# Shaping a nanobody against an ATP synthase subunit

The target is an ATP synthase F1 complex delta/epsilon subunit N-terminal domain-containing protein from Candidatus Beckwithbacteria: MAEDKSKLHLIIVDPDKIIYEGDALRVFAPGKIAELALLPQHTPLYSELTAGTIKVEEVSGGNQEFKIDGGVAKIQNNELHILIGF

The starting binder is a 117-residue nanobody: QVQLAESGGGLVQPGGSLRLSCSASGGTDGITNMGWYRQAPGKQRELVASIFRSRRKYTNYADSVKGRFTISRDNVEKRVYLEMNNLKPEDTAVYYCNAKKRRDDYWGQGTQVTVSS

A model of the two together, with the target as the first chain:
Amino acid sequence: MAEDKSKLHLIIVDPDKIIYEGDALRVFAPGKIAELALLPQHTPLYSELTAGTIKVEEVSGGNQEFKIDGGVAKIQNNELHILIGF
Amino acid sequence: QVQLAESGGGLVQPGGSLRLSCSASGGTDGITNMGWYRQAPGKQRELVASIFRSRRKYTNYADSVKGRFTISRDNVEKRVYLEMNNLKPEDTAVYYCNAKKRRDDYWGQGTQVTVSS
Repeated sequence: MAEDKSKLHLIIVDPDKIIYEGDALRVFAPGKIAELALLPQHTPLYSELTAGTIKVEEVSGGNQEFKIDGGVAKIQNNELHILIGF
Repeated sequence: QVQLAESGGGLVQPGGSLRLSCSASGGTDGITNMGWYRQAPGKQRELVASIFRSRRKYTNYADSVKGRFTISRDNVEKRVYLEMNNLKPEDTAVYYCNAKKRRDDYWGQGTQVTVSS
């Protein structure tokens, strides 16, 4: 597995609190047009999300899923921030 | 800092049930997620189930355990449980409690679950 540049720092929040924080190998999110595949070293991106499922391939060896009603994703410098529940 | 202690593993026949327990101590403020992972010999560690500290409706299960396993958290959020029903030989593994705090993962020592006739 690739070293330091092979992971994203993922933070999923709603207006009140952090829902999830951790390192991920890859994240899929429900974009308006198509599912987004968000990987380490992704170019800066801001995208609106629709209802669907966020899928997280964790560095810790798991696969997490979060059903959402919509949201916003921002990725830059291996930091992936997803705001939901607004 | 965060210390996790698992219990409840053991040997059980196919179709049987077990209940795993995990207690967290030390620096537990700021834990966002707790869960159970498992690792069978020669296989990669996989998520079994996870639950978020403050929102019970955010639970995740591996597809292979949906409908058979249930994760829960007690009222004081220092303990999580995994109820395992209708156990199958493929559930045989070491089960690890995990807690996520900021960018860190904390792991328990593991508890063996063996499903064999």

The site consists mostly of strands. The target's Ile18, Ile19 and Tyr20 form a hydrophobic stretch beside Lys17, while its Glu58, Ser60 and Gln64 offer polar partners. The nanobody meets this surface with its framework and all three binding loops, CDR1 to CDR3. Numbering is sequential along each chain rather than by an antibody scheme.

All structures and effects on binding here are a prediction model's plausible guesses, not measurements. Each step changes the parent sequence, meaning the best design so far.

## 1. What happens with Ser54 to Ile and Arg102 to Pro?

Result: Predicted affinity is lower. In the parent, Ser54 in CDR2 rests against target Lys17, and Arg102 in CDR3 only grazes the surface. The variant cannot be placed reliably, so its contacts offer no explanation.

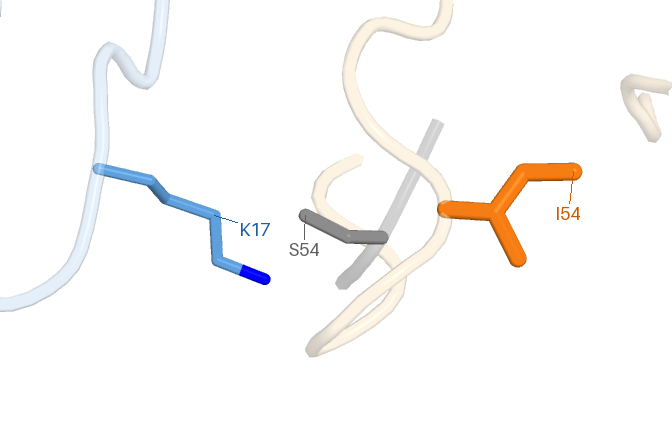
Ser54 to Ile near target Lys17, with the old side chain gray, the new one orange and the target blue. In every panel, a dashed line is a polar contact in that particular model; the description keeps to bonds found in a majority of the models.

## 2. How do Asn33 to Glu and Arg103 to Asn fare?

Result: The pair scores far below the parent. Asn33 in CDR1 hardly reaches the target, but Arg103 in CDR3 lies against target His9 and forms a salt bridge with Glu79. Losing that charge pair may matter, though no dependable pose emerges.

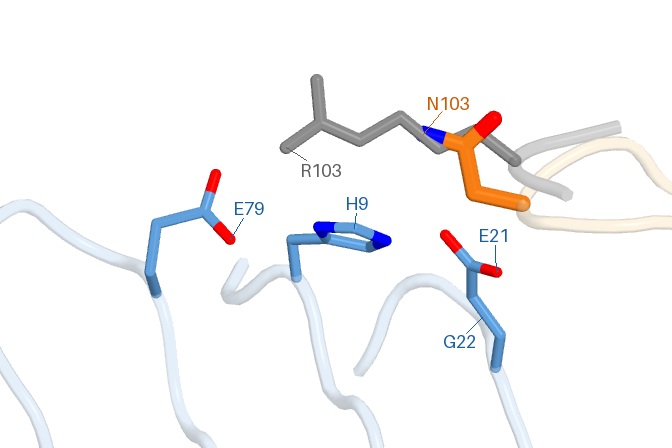
Arg103 to Asn, overlaid on the parent's pose, near target His9 and Glu79.

## 3. What about Ser50 to Val and Asp105 to Glu?

Result: Predicted binding is reduced. Ser50 in CDR2 hydrogen-bonds to target Gln64, which valine's side chain cannot do, while Asp105 in CDR3 is peripheral. The hydroxyl is a plausible loss, but the variant's placement is uncertain.

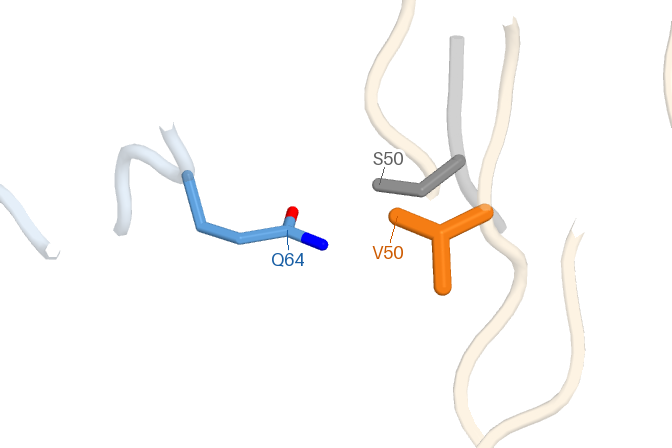
Ser50 to Val beside target Gln64.

## 4. What do Arg55 to Asp and Arg102 to Gly do?

Result: Predicted affinity is higher, and both changes are carried forward. Arg55 in CDR2 only brushes target Asp14 and Asp16, whereas Asp55 forms a salt bridge with target Lys17. Binder position 102 stays marginal, so the new charge pair is the likelier cause, although this step does not isolate it.

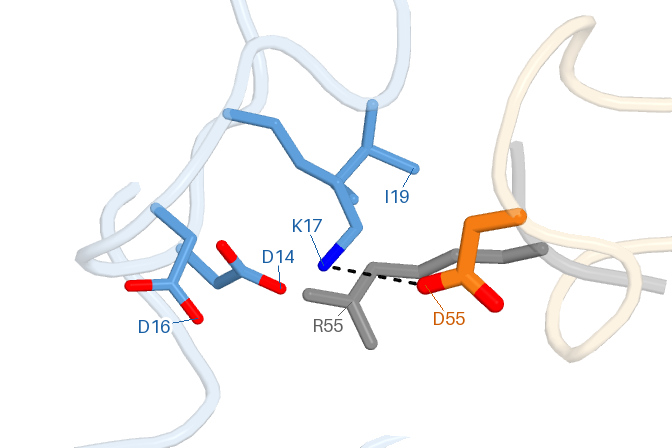
Arg55 to Asp among target Asp14, Asp16, Lys17 and Ile19.

## 5. What follows from Thr32 to Arg and Asp105 to Trp?

Result: Predicted binding is sharply reduced. Thr32 in CDR1 sits against target Ile18, and the binder's Asp105 skims target Ser60. Both replacements are much larger, but without a trustworthy pose neither can be singled out.

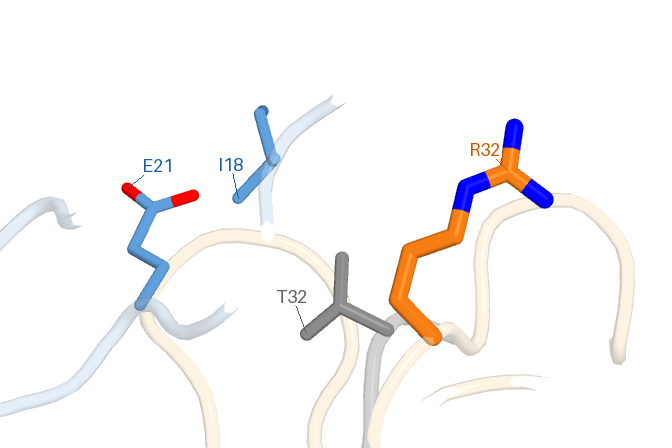
Thr32 to Arg, overlaid on the parent's pose, near target Ile18 and Glu21.

## 6. How does Phe52 to Leu fare?

Result: It scores above the parent and is kept. In CDR2, Phe52 covers target Lys17, Ile18 and Ile19. Leucine gives up Ile18, while the binder's Tyr58 gains contact with target Lys17. A smaller side chain may let the loop settle around that lysine.

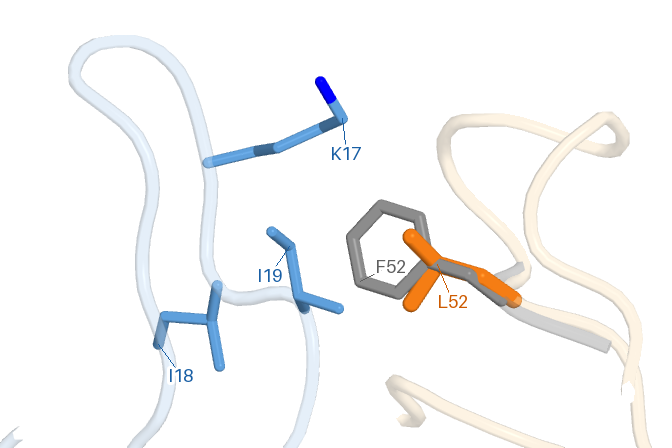
Phe52 to Leu against target Lys17, Ile18 and Ile19.

## 7. What about Leu52 to Arg and Gly102 to His?

Result: Predicted affinity is much lower. Arg52 retains leucine's partners but brings positive charge close to target Lys17, which loses its packing with the binder's Asp55 and Tyr58. His102 remains at the fringe of the interface, making repulsion the likelier explanation.

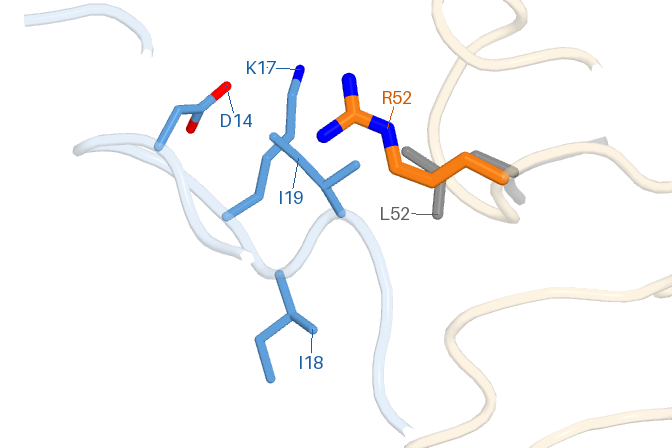
Leu52 to Arg near target Asp14, Lys17 and Ile19.

## 8. What does Asp55 to Gly do?

Result: The variant scores far below the parent. The salt bridge to target Lys17 disappears, and the binder's Leu52 and Tyr58 also lose touch with that lysine. This lone change suggests that Asp55 anchors the surrounding loop.

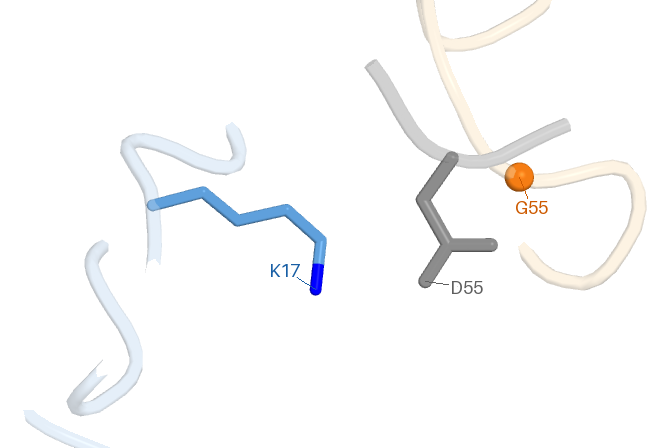
Asp55 to Gly beside target Lys17.

## 9. What happens with Lys100 to Tyr?

Result: Predicted binding is greatly reduced. Lys100 in CDR3 lies along target Tyr20 and pairs its charge with target Glu58. Tyrosine is bulky and neutral, which probably explains why no convincing complex is found.

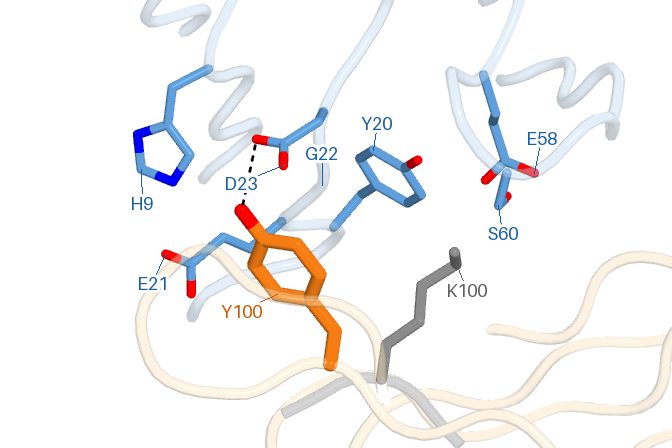
Lys100 to Tyr near target Tyr20, Glu58 and Ser60.

## 10. How do Leu52 to Ala and Asp55 to Arg fare?

Result: Predicted affinity is lower. Alanine still touches target Ile19 but no longer Lys17, and arginine bridges to target Asp16 instead of Lys17. The substitute salt bridge apparently does not make up for releasing the lysine.

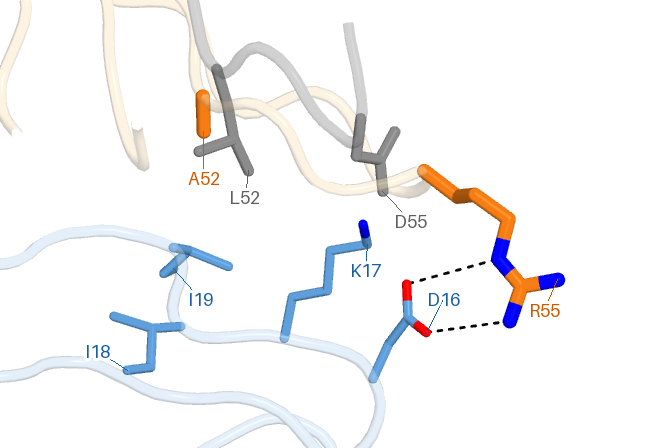
Leu52 to Ala and Asp55 to Arg near target Asp16, Lys17 and Ile19.

## 11. What follows from Arg103 to Gln?

Result: It scores below the parent. Arg103 here forms a salt bridge with target Asp23. Glutamine keeps the contact with target His9 but loses that bridge, so the positive charge seems useful even with target Lys7 nearby.

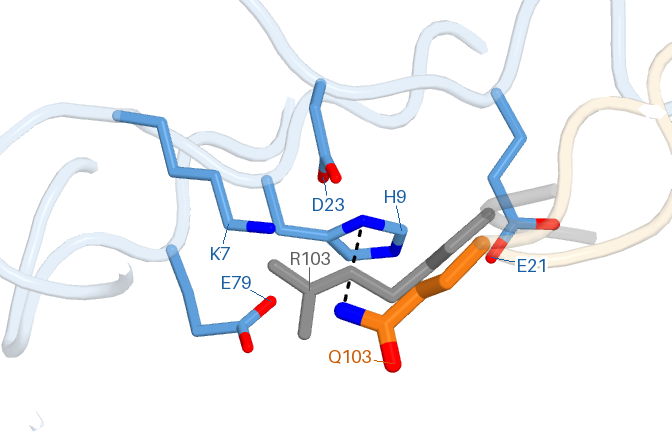
Arg103 to Gln among target Lys7, His9, Asp23 and Glu79.

## 12. What about Asn33 to Gln and Leu52 to His?

Result: Predicted binding is greatly improved, and both changes join the parent sequence. Where Asn33 scarcely reaches the surface, the longer glutamine lies against target Tyr20 and hydrogen-bonds to Gln64. His52 preserves the packing with target Lys17 and Ile19 and adds a hydrogen bond to the Ile18 backbone. Each combines packing with a polar bond, and either or both could drive the gain.

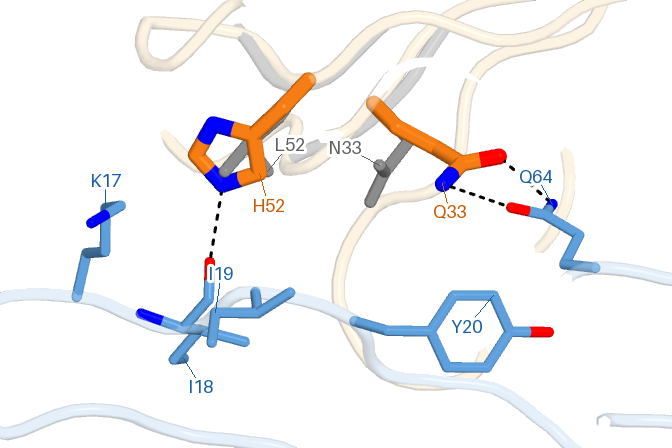
Leu52 to His and Asn33 to Gln with target Lys17 through Tyr20 and Gln64.

## 13. What do His52 to Gly and Asp55 to Asn do?

Result: Predicted affinity is far lower. Neither new residue holds a stable contact, so the backbone bond to target Ile18 and the salt bridge to Lys17 both vanish. Asparagine resembles aspartate without the charge, but its effect cannot be separated from the loss of histidine.

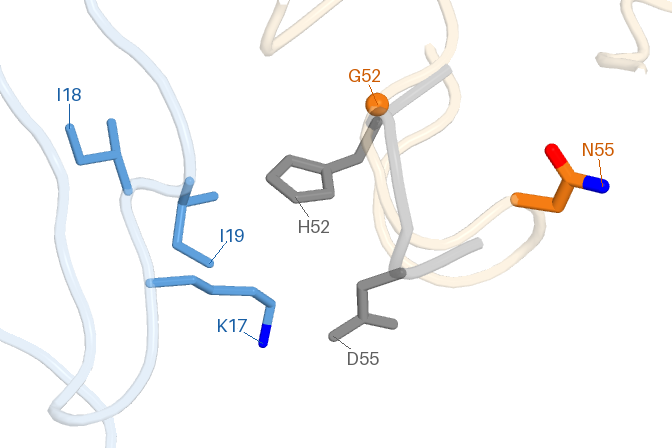
His52 to Gly and Asp55 to Asn near target Lys17, Ile18 and Ile19.

## 14. What happens with Thr32 to Phe?

Result: Predicted binding is essentially unchanged, so the parent keeps threonine. The ring extends contact from target Ile18 through Glu21, but the binder's Asn60 and Lys100 lose hydrogen bonds to target Gln64 and Ser60, respectively. The gains and losses may cancel.

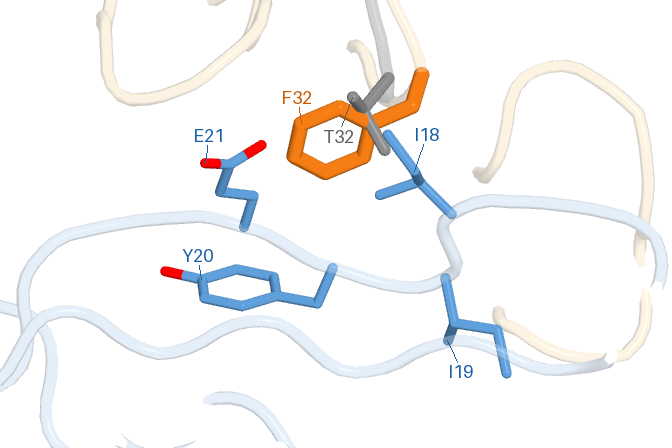
Thr32 to Phe along target Ile18 through Glu21.

## 15. How do Gly102 to Asp and Arg103 to Leu fare?

Result: Together they score below the parent. Asp102 makes a backbone hydrogen bond to target Glu21 but also brings like charges together. Leu103 rests on target His9, Glu21 and Gly22 without arginine's bridge to Asp23. Either electrostatic cost could outweigh the added contact.

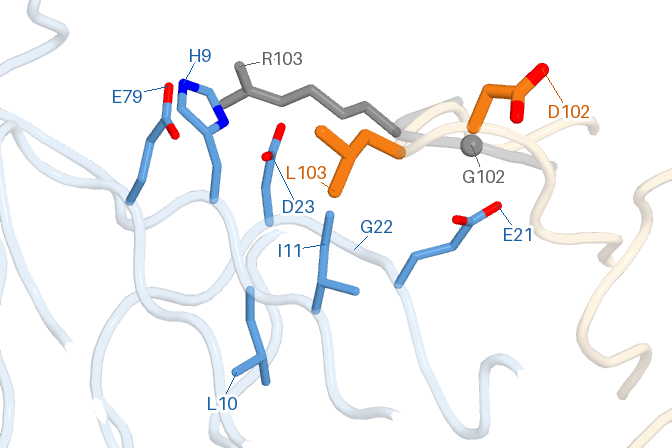
Arg103 to Leu and Gly102 to Asp near target His9, Glu21 and Asp23.

## 16. What about Ser50 to Thr and Gly102 to Ile?

Result: Predicted binding is reduced. Thr50 retains the hydrogen bond to target Gln64 and adds packing, while Ile102 hardly meets the target. The binder's Arg103 switches from target Asp23 to Glu79. These contacts do not clearly explain the decline.

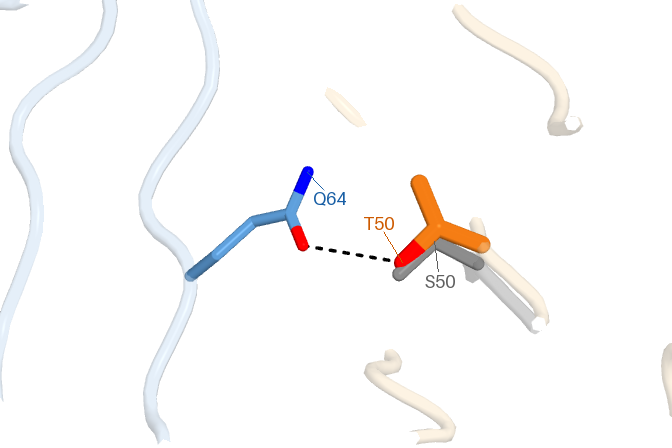
Ser50 to Thr beside target Gln64.

## 17. What follows from Gln33 to Lys and Lys100 to Tyr?

Result: Predicted affinity is much lower. Both original residues lean on target Tyr20 while bonding to polar partners, and the variant has no reliable pose. Tyrosine alone is damaging in step 9, and a lysine at binder position 33 does not rescue it.

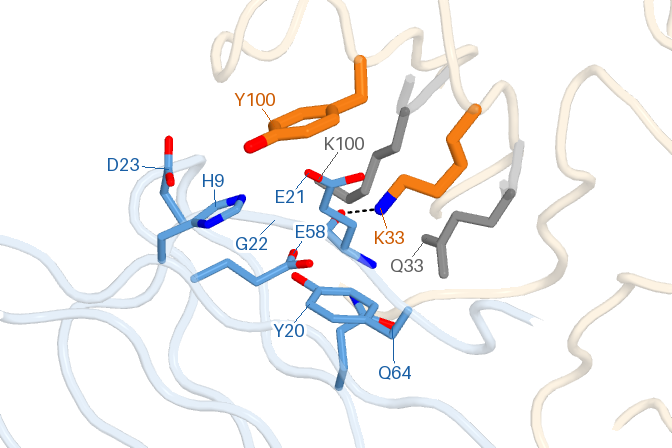
Lys100 to Tyr and Gln33 to Lys near target Tyr20, Glu58 and Gln64.

## 18. What does Thr32 to Val do?

Result: It scores about level with the parent and is not adopted. The similarly shaped valine sits against target Ile18 just as threonine does, suggesting that the hydroxyl contributes little.

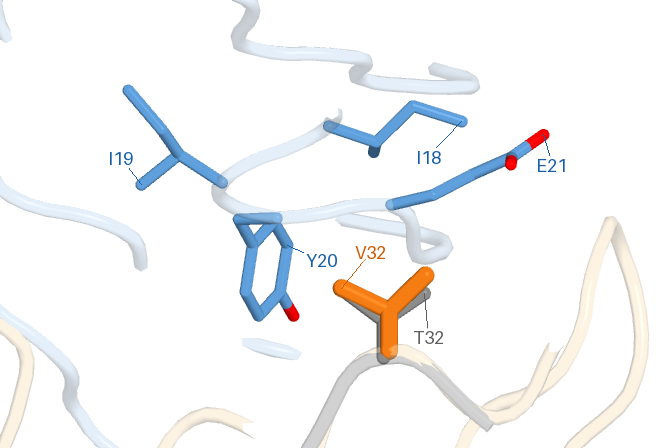
Thr32 to Val along target Ile18 through Glu21.

## 19. What happens with Asp55 to Met and Arg103 to Tyr?

Result: Predicted binding is strongly reduced. Methionine contacts target Lys17 and Ile19, and tyrosine spreads over target His9, Leu10, Glu21 and Gly22. Both positions lose their salt bridges, however, and the binder's His52 slips off target Lys17. Broader packing seems a poor substitute for paired charges.

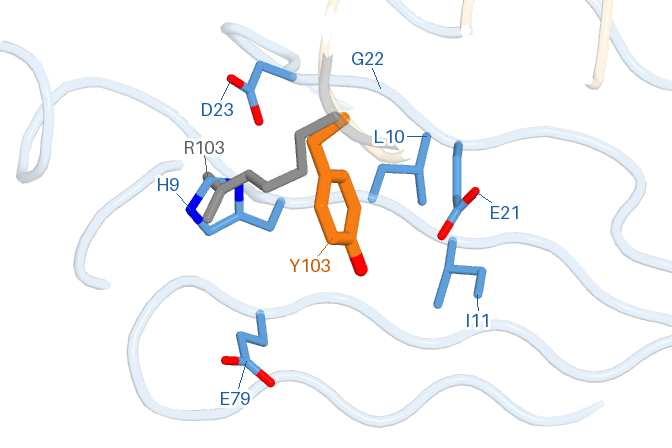
Arg103 to Tyr near target His9, Leu10, Glu21, Gly22 and Asp23.

## What this target wants from a binder

The best design comes from step 12: QVQLAESGGGLVQPGGSLRLSCSASGGTDGITQMGWYRQAPGKQRELVASIHRSDRKYTNYADSVKGRFTISRDNVEKRVYLEMNNLKPEDTAVYYCNAKKGRDDYWGQGTQVTVSS

It carries Asn33 to Gln, Phe52 to His, Arg55 to Asp and Arg102 to Gly. Its predicted affinity is far higher than that of the starting nanobody, and its interface is modelled with confidence.

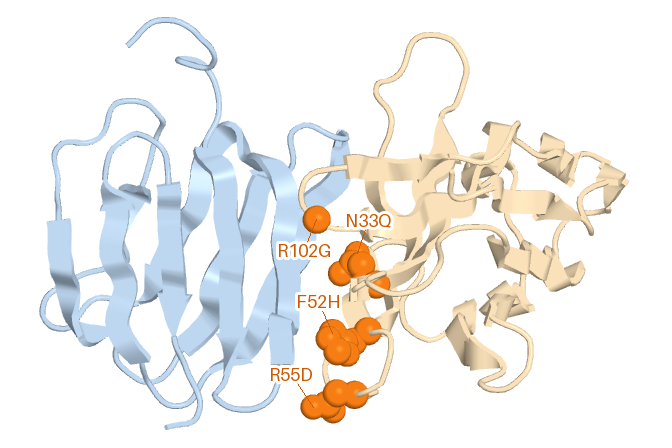
The final complex, with the target pale blue, the binder pale orange and the changed side chains as orange spheres.

The predictions favor complementary charges around the hydrophobic stretch: binder Asp55 for target Lys17, binder Lys100 for target Glu58, and binder Arg103 for target Asp23 or Glu79. Single changes support each, with the largest penalties at positions 55 and 100.

They also favor side chains that both pack and hydrogen-bond, namely the binder's Gln33 and His52, though these arrive only as a pair. Binder position 32 accepts threonine, valine or phenylalanine against target Ile18. The binder's Ser50 bonds to target Gln64, and its framework residues Tyr37, Arg45, Leu47, Asn60 and Trp107, never varied here, hold the target segment from Glu58 to Glu65.

For predicted binding, the things to avoid are positive charge beside target Lys17, CDR2 side chains too small to reach it, and trading salt bridges for extra hydrophobic contact.